# Substitutions in an antibody Fv modelled against LAMTOR5

The target is Ragulator complex protein LAMTOR5: METTLEQHLEDTMKNPSIVGVLCTDSQGLNLGCRGTLSDEHAGVISVLAQQAAKLTSDPTDIPVVCLESDSGNVMIQKHDGITVAVHKMAS

The starting Fv, numbered sequentially along each chain, is: VH: EVQLVQSGAEVKKPGSSVKVSCKASGYSITETLHHWVRQAPGQSLEWIGYIFPRKDAIDYNQKFKNRATLTVDNPTNTAYMELSSLRSEDTAFYYCVNPGPRSHYWGQGTLVTVSS VL: DIQLTQSPSTLSASVGDRVTITCRASESLSEFGKNYLTWFQQKPGKAPKLLMYAADQLASGVPSRFSGSGSGTEFTLTISSLQPDDFATYYCQQDYDAKWSFGQGTKVEVK

Predicted complex (target, then binder):
């Protein structure tokens, strides 16, 4: 079980454009991370996903939060109680 | 401002090698992916490969894997593409490309002509 | 590897015409609500010029008569009213992963 999540993080990081990944639960607990995203980001990422969900009227319409900057994009989406954030450089 | 300046045109004989340079300004060459693309006269664009020093990542189009070598020189902020065992089919414009988040920056192109 | 197929290969049109070019990918180019498809315009003797990114976002300085749409594996580039400056070759390109691929190109030429 722990090995399965760690393998997913490692597989995600194999994409050369991805420089960071983080998974968090609905409470903001860091479930695992790699690269530029670390334990200190888990709470903020969880809150961003939760607040963004309030902006849609359809609870089945799960928004994506995309933070675009010169340092790449951080893409955040909540799915089944798990929030995933990926930091991707332009390919 | 981001700018990519490539070395000048080259005329080569079959069987030799060519090394094209691409000097970057406005950013550090190690911070993004750099692609190399070529286009033979009258033909479609063809991807050669990329290099991303930050991730120690390099990959090539299978067609060029055994002949193309991509490198960077951090002190001079310059990327290089070397193509060996040249054939007449390698006659093309060669471009370096920085894929920015909302803009792609292309070098001006380098014509490499391979003829006997 | 992801293959891109453009249609048509050549398109004859007159100034003022509505022009549509399609690009089909062998795999989905969509992730996190973003579409990793880029359009380039190229004129003879010039480097390709970025026209659109993320399938539907105009690059800086590109006229609003150009628009893009699509998701997943099917994408279109539309020129609402063709101008003399628009006779060129158009390429789609995927940047879903770092192993780029290009469509074979669509030449838009005067009728």
């Amino acid at each position: 079980m722990e090995t399965t999540l760690e393998q997913h993080l490692e597989d995600t990081m194999k994409n050369p454009s991805i420089v960071g990944v983080l998974c968090t639960d609905s409470q903001g607990l860091n479930l695992g991370c790699r690269g530029t995203l670390s334990d200190e980001h888990a709470g903020v990422i969880s809150v961003l996903a939760q607040q963004a969900a309030k902006l849609t009227s359809d609870p089945t319409d799960i928004p994506v939060v995309c933070l675009e900057s010169d340092s790449g994009n951080v893409m955040i989406q909540k799915h089944d109680g798990i929030t995933v954030a990926v930091h991707k450089m332009a390919s | 401002e981001v700018q990519l300046v490539q070395s000048g045109a080259e005329v080569k004989k079959p069987g030799s090698s060519v090394k094209v340079s691409c000097k970057a300004s406005g950013y550090s060459i190690t911070e993004t992916l750099h692609h190399w693309v070529r286009q033979a006269p009258g033909q479609s664009l063809e991807w050669i490969g990329y290099i991303f020093p930050r991730k120690d990542a390099i990959d090539y189009n299978q067609k060029f894997k055994n002949r193309a070598t991509l490198t960077v020189d951090n002190p001079t902020n310059t990327a290089y593409m070397e193509l060996s065992s040249l054939r007449s089919e390698d006659t093309a414009f060669y471009y370096c490309v920085n894929p920015g988040p909302r803009s792609h920056y292309w070098g001006q192109g380098t014509l490499v002509t391979v003829s006997s | 590897d992801i293959q891109l197929t453009q249609s048509p290969s050549t398109l004859s049109a007159s100034v003022g015409d509505r022009v549509t070019i399609t690009c089909r990918a062998s795999e989905s180019l969509s992730e996190f609500g973003k579409n990793y498809l880029t359009w380039f315009q190229q004129k003879p003797g010039k480097a390709p010029k970025l026209l659109m990114y993320a399938a539907d976002q105009l690059a800086s300085g590109v006229p609003s008569r150009f628009s893009g749409s699509g998701s997943g594996t099917e994408f279109t580039l539309t020129i609402s009213s063709l101008q003399p400056d628009d006779f060129a070759t158009y390429y789609c390109q995927q940047d879903y992963d770092a192993k780029w691929s290009f469509g074979q190109g669509t030449k838009v030429e005067v009728k």

None of these binders has been made or assayed, and all structures and binding effects are computed.

## Light Tyr96→Phe

Light Tyr96, in CDR-L3, hydrogen-bonds through its backbone to target Lys88. When phenylalanine is introduced, the predicted complex is about as tight as before, and the starting design remains the current lead. The bond survives, as suits a contact that needs no side-chain hydroxyl.

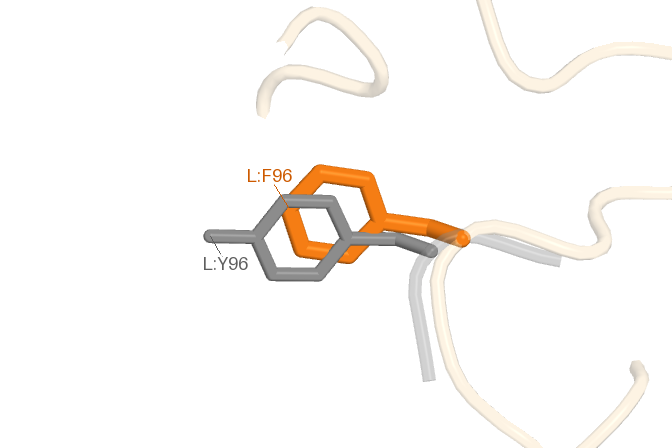
Light Tyr96→Phe, with the old side chain gray and the new one orange; target residues, blue in these close-ups, are too distant to appear here. Throughout, dashed lines are the polar contacts of just the one model drawn; the text counts only contacts that most of the models share.

## Heavy Lys55→Met and light Gly33→Trp

Heavy Lys55, in CDR-H2, hydrogen-bonds to the backbone of target Met13, Asn15 and Ile18 and lies against Val19. Light Gly33, in CDR-L1, has no lasting contact. With both substitutions, predicted affinity falls, and the mutant is set aside.

Methionine keeps the Val19 contact but loses the hydrogen bonds. Tryptophan meets target Val64 and Gln77, while light Phe32 gives up Val64. The missing bonds are a plausible cause, although the pair cannot separate the two effects.

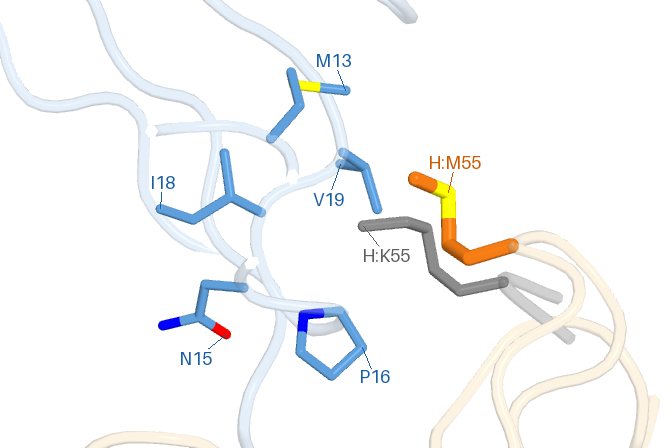
Heavy Lys55→Met beside target Met13, Asn15, Ile18 and Val19.

## Light Trp100→Gln

Light Trp100, in CDR-L3, rests against target Ser91 and hydrogen-bonds to its backbone. Glutamine appears neutral for predicted binding and is not retained. It preserves the bond without the packing, while heavy Pro99 gains contact with target Ala90. A hydrogen-bond donor may matter more here than a large ring.

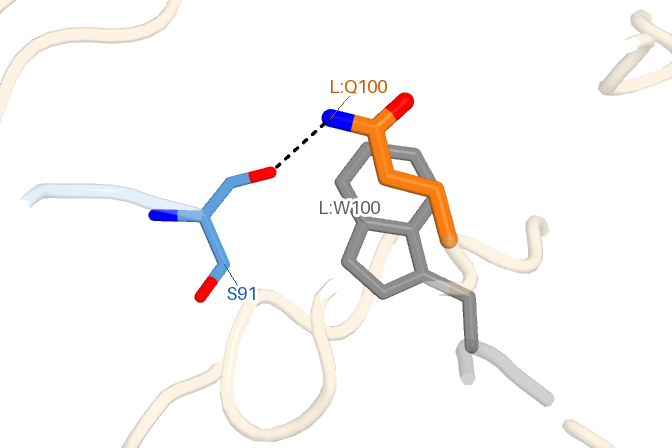
Light Trp100→Gln beside target Ser91.

## Heavy Tyr50→Trp

Heavy Tyr50, in CDR-H2, lies against target Pro16. The mutant carrying tryptophan falls far short of the current lead in predicted binding and is discarded. It cannot be placed reliably on the target, so its contacts are unknown. The wider indole may simply not fit.

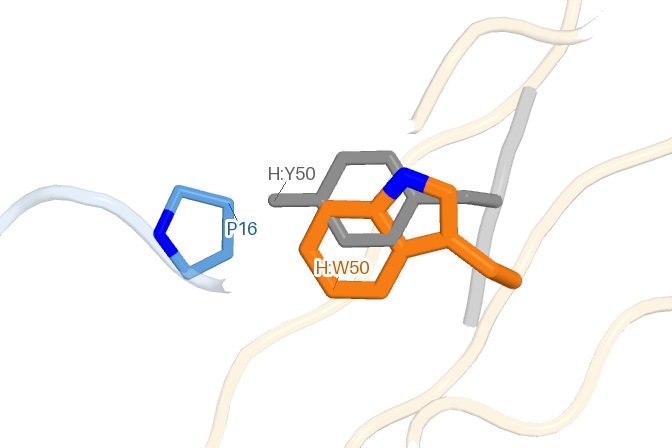
Heavy Tyr50→Trp beside target Pro16.

## Light Asp95→Asn

Light Asp95, in CDR-L3, touches target Ser91 and bonds to it through its own backbone. When asparagine is introduced, the modelled complex is essentially no different in strength, and the current lead stands. The packing goes but the backbone bond persists, suggesting that the negative charge is dispensable at this stage.

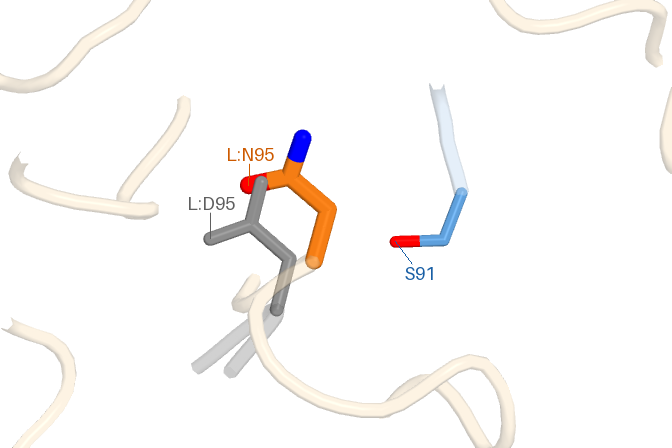
Light Asp95→Asn beside target Ser91.

## Heavy Leu33→Phe

Heavy Leu33, in CDR-H1, only grazes target Ser17, Ala90 and Ser91. With phenylalanine, predicted affinity rises, and this mutant becomes the current lead.

The ring sits against target Pro16, Ser17 and Ser91, although heavy Tyr50 loses its own contact with Pro16. The larger, flatter side chain probably fills space that leucine leaves open between the Pro16 loop and the end of the target chain.

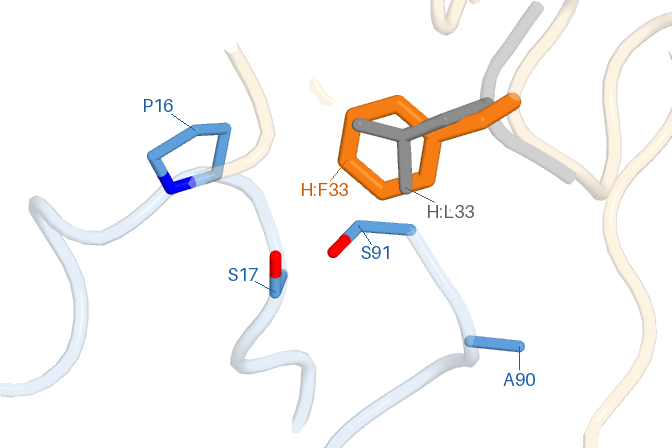
Heavy Leu33→Phe among target Pro16, Ser17, Ala90 and Ser91.

## Heavy His35→Phe and light Lys34→Gly

Heavy His35, in CDR-H1, hydrogen-bonds to the backbone of target Ser91. Light Lys34, in CDR-L1, touches target Cys66 and forms a salt bridge with Glu68. Together, the substitutions are predicted to harm binding severely and are rejected.

Phenylalanine touches Ser91 but cannot supply the hydrogen bond, glycine makes no stable contact, and light Phe32 loses target Gln77. Two polar anchors vanish at once, and either could account for the decline.

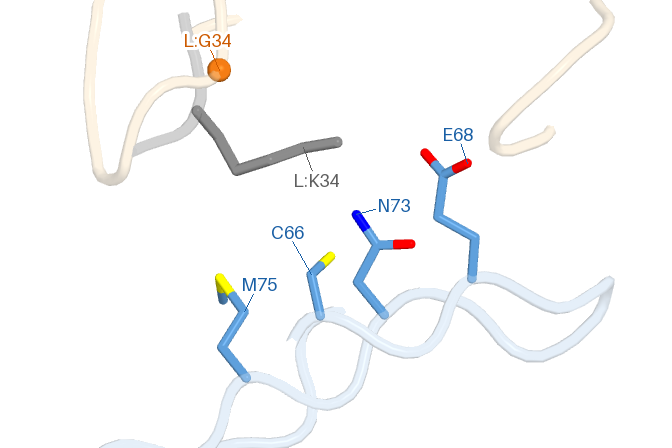
Light Lys34→Gly near target Cys66, Glu68, Asn73 and Met75.

## Heavy Lys55→Ala

Heavy Lys55 still engages Val19 and the backbone of Met13, Asn15 and Ile18 on the target. The alanine mutant greatly underperforms the current lead in predicted binding and is dropped.

Alanine merely brushes target Pro16. This single substitution isolates the lysine's importance, which likely comes from both its long stem and an ammonium group able to donate hydrogen bonds to clustered backbone carbonyls.

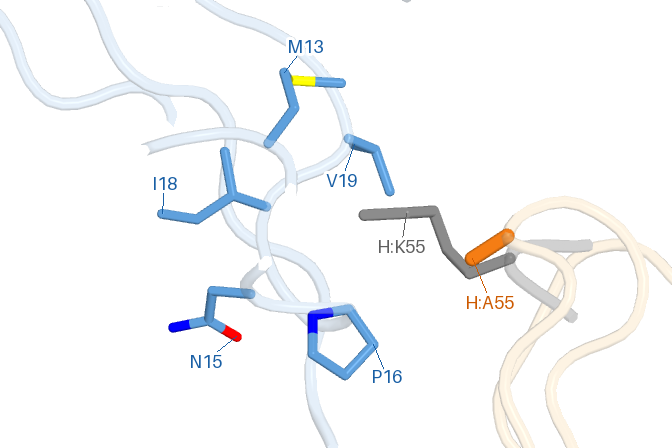
Heavy Lys55→Ala beside target Met13, Asn15, Pro16, Ile18 and Val19.

## Heavy His35→Asn and heavy Lys55→Ile

These heavy residues bond to separate stretches of target backbone, His35 at Ser91 and Lys55 from Met13 to Ile18. When both are replaced, the predicted complex is far weaker, and the current lead is kept.

No dependable binding geometry emerges. Isoleucine cannot reproduce the lysine's hydrogen bonds, which may be explanation enough, so the tolerance for asparagine remains unknown.

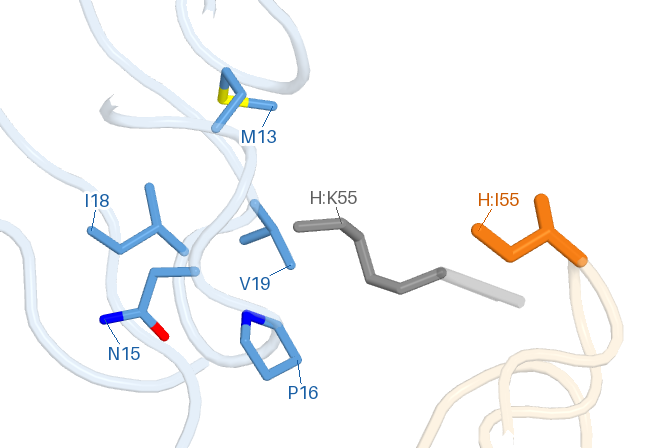
Heavy Lys55→Ile, laid onto the earlier design's pose, beside target Met13, Asn15, Ile18 and Val19.

## Light Phe32→Trp

Light Phe32, in CDR-L1, lies on target strand residues Val64's neighbourhood, touching Val64 itself, Met75 and Gln77. Tryptophan raises predicted affinity, and the mutant takes over as the current lead.

The indole keeps those contacts and extends to target Ile76, Val84 and Val86, while heavy Tyr50 regains target Pro16. This largely hydrophobic face of the target's sheet appears broad enough to reward a bigger ring with more buried surface.

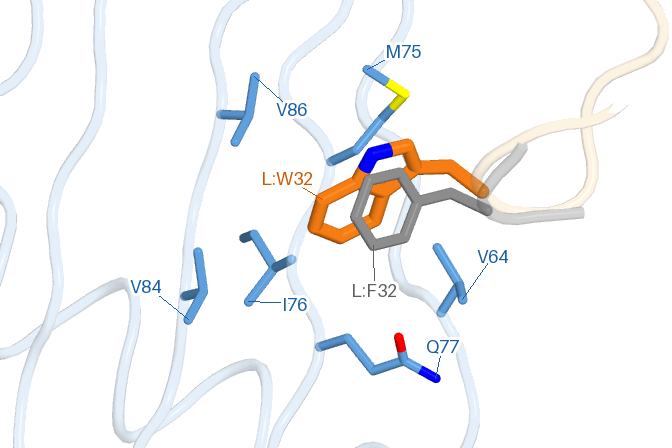
Light Phe32→Trp against target Val64, Met75, Ile76, Gln77, Val84 and Val86.

## Heavy Pro101→Thr

Heavy Pro101, in CDR-H3, makes only glancing contact with target Ser69, Asp70 and Ala90. Threonine seems to leave predicted binding unchanged and is not adopted.

It nevertheless touches target Glu68 and Asp70, hydrogen-bonds to the backbone of Ser69 and Asp70, and adds a backbone-to-backbone bond with Asp70. The contacts do not explain the outcome; lost proline rigidity or the cost of displacing water might offset them.

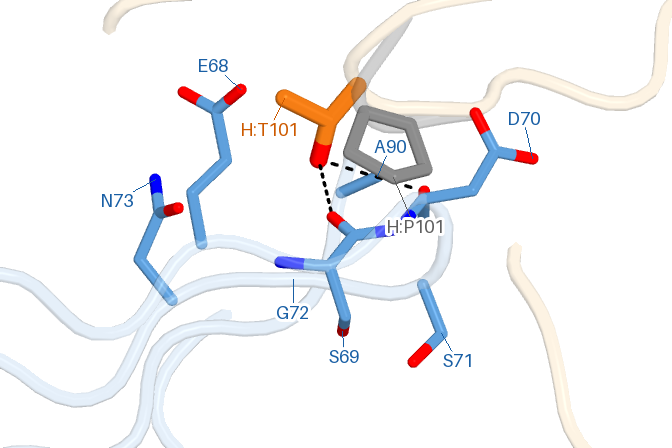
Heavy Pro101→Thr near target Glu68, Ser69, Asp70 and Ala90.

## Heavy Arg102→Ser

Heavy Arg102, in CDR-H3, forms a salt bridge with target Asp70, having paired with Glu68 in the starting design. The serine mutant roughly matches the current lead in predicted binding and does not replace it. Serine makes no persistent contact, so this bridge, with its shifting partner, probably contributes little.

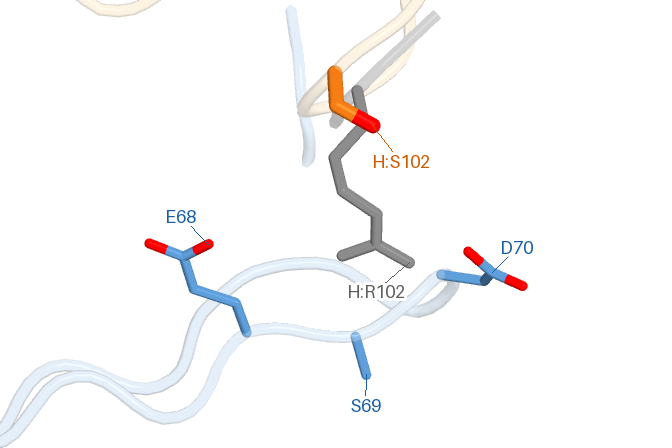
Heavy Arg102→Ser near target Glu68, Ser69 and Asp70.

## Heavy His35→Leu and heavy Ala57→Lys

Heavy His35 bonds to the backbone of target Ser91, and heavy Ala57, in CDR-H2, skims target Pro16. When leucine and lysine are introduced, the computed complex is much weaker, and neither is kept.

The mutant has no trustworthy placement on the target. Leucine cannot make the histidine's hydrogen bond, and lysine might crowd the Pro16 loop, but neither effect is isolated.

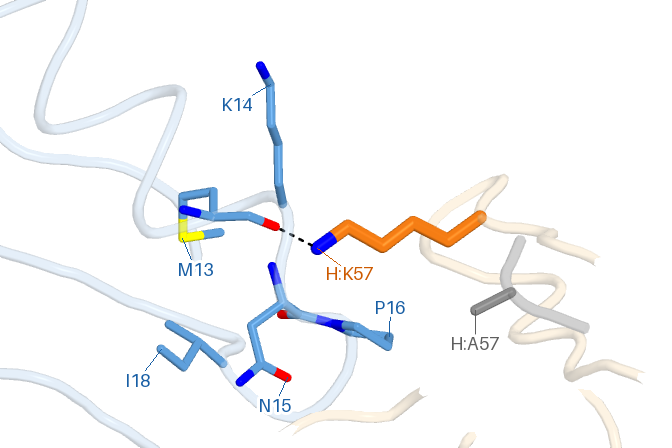
Heavy Ala57→Lys near target Met13, Lys14, Asn15, Pro16 and Ile18.

## Heavy Lys55→Arg

Heavy Lys55 holds the backbone of target Met13, Asn15 and Ile18 and touches Val19. With arginine, predicted affinity holds steady, and lysine stays in the current lead.

Arginine retains these interactions and adds packing and a hydrogen bond to the backbone of target Pro16, which heavy Phe52 now touches in place of heavy Tyr50. Set beside the methionine, alanine and isoleucine mutants, this suggests that the site needs a long, positively charged donor.

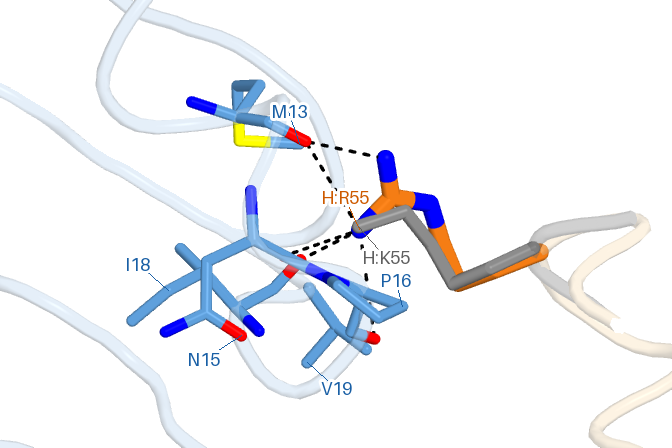
Heavy Lys55→Arg beside target Met13, Asn15, Pro16, Ile18 and Val19.

## Heavy Arg54→Tyr

Heavy Arg54, in CDR-H2, leans on target Val19. Tyrosine looks neutral for predicted binding and is not carried forward. It makes the same contact, so an aromatic ring and arginine's aliphatic stem seem to serve equally well against this valine.

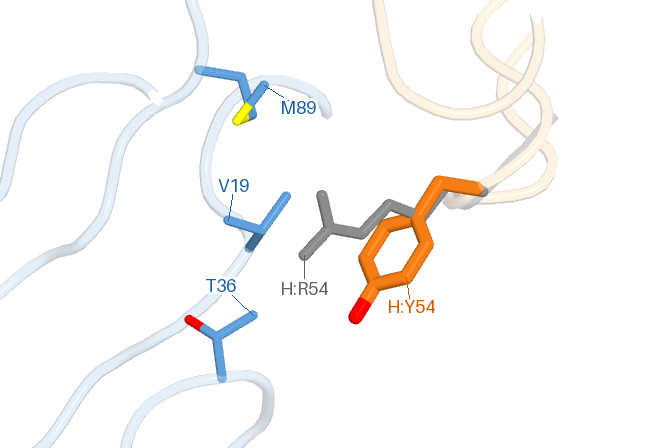
Heavy Arg54→Tyr near target Val19, Thr36 and Met89.

## Heavy Ser103→His and light Trp32→Phe

Heavy Ser103, in CDR-H3, has no regular contact, whereas light Trp32 covers the target patch around Val64, Met75 and Val86. The double mutant underperforms the current lead in predicted binding and is set aside.

Histidine also stays clear of the target. Phenylalanine reaches only target Val64 and Met75, and heavy Tyr50 loses target Pro16. Since light Phe32→Trp alone improves the prediction, its reversal is the likelier cause.

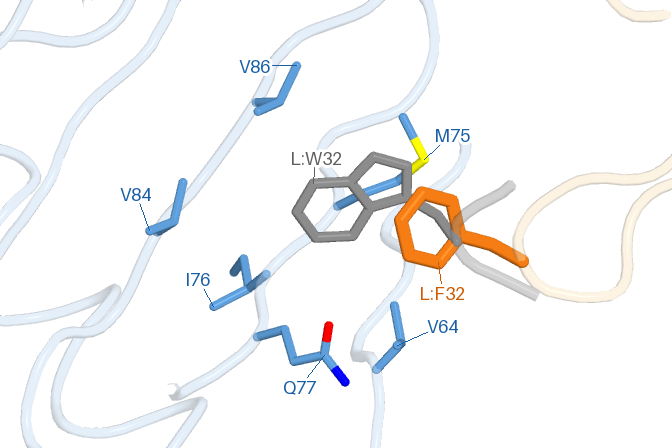
Light Trp32→Phe against target Val64, Met75, Ile76, Gln77, Val84 and Val86.

## Light Gly33→Lys and light Tyr96→Asp

Light Gly33 makes no sustained contact, and light Tyr96 now only brushes target Lys88. When both substitutions are introduced, the predicted complex is tighter, and this mutant becomes the current lead.

The lysine forms a salt bridge with target Asp61, hydrogen-bonds to the backbone of Ile62 and rests on Val64. The aspartate has no steady partner, but its neighbours adjust: light Asp95 packs against target Ser91 and bonds to it through its side chain instead of its backbone, and light Asp97 bonds to target Asn15. Either the new charge pairing or the CDR-L3 adjustment could underlie the gain.

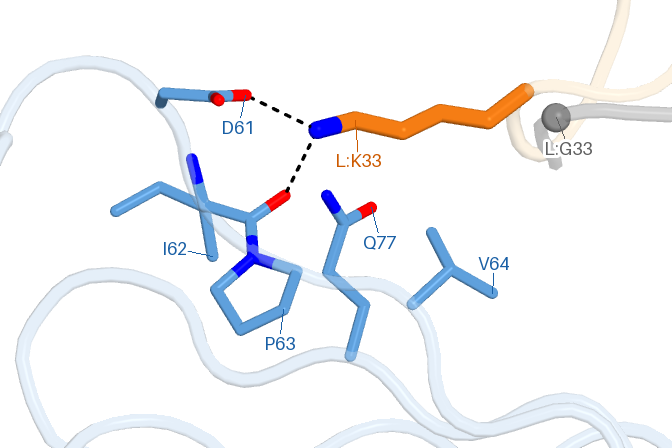
Light Gly33→Lys beside target Asp61, Ile62 and Val64.

## Heavy Gly100→Thr

Heavy Gly100, in CDR-H3, scarcely meets target Ala90. With threonine, predicted affinity is about the same, and the current lead is unchanged. Threonine's contact is equally faint, although heavy Pro101 now settles against Ala90. The added side chain apparently finds little to engage.

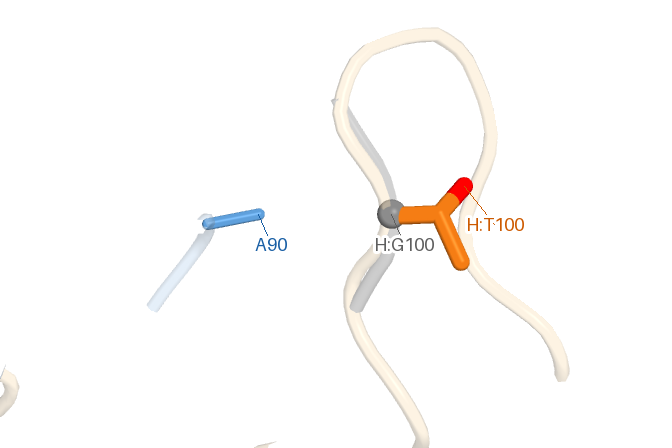
Heavy Gly100→Thr near target Ala90.

## The resulting design and what the target favors

The best design combines heavy Leu33→Phe with light Phe32→Trp, Gly33→Lys and Tyr96→Asp. Its interface is modelled with confidence, and it is predicted to bind far better than the starting Fv.

Its sequence is: VH: EVQLVQSGAEVKKPGSSVKVSCKASGYSITETFHHWVRQAPGQSLEWIGYIFPRKDAIDYNQKFKNRATLTVDNPTNTAYMELSSLRSEDTAFYYCVNPGPRSHYWGQGTLVTVSS VL: DIQLTQSPSTLSASVGDRVTITCRASESLSEWKKNYLTWFQQKPGKAPKLLMYAADQLASGVPSRFSGSGSGTEFTLTISSLQPDDFATYYCQQDDDAKWSFGQGTKVEVK

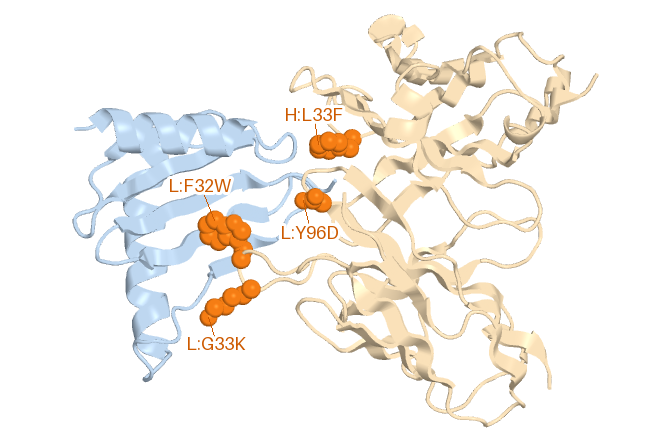
The final complex, with the target pale blue, the binder pale orange and side chains that differ from the start as orange spheres.

The predictions favor aromatic bulk at two sites: tryptophan at light 32, on the target's hydrophobic sheet, and phenylalanine at heavy 33, between target Pro16 and Ser91. Heavy 55 calls for lysine or arginine to bond to the target backbone from Met13 to Ile18. Around target Ser91, they favor keeping heavy His35 and a donor at light 100.

Lysines at light 33 and 34 complement target Asp61 and Glu68, although the evidence for each, as for light Asp96, comes only from paired substitutions. The changes tried in CDR-H3 and at heavy 54 make little predicted difference, even when contacts are added.

The predictions argue against tryptophan at heavy 50, a nonpolar residue at heavy 55 and a smaller ring at light 32. Replacing heavy His35 also looks risky, since every mutant that does so is predicted to bind far worse, though each carries a second substitution.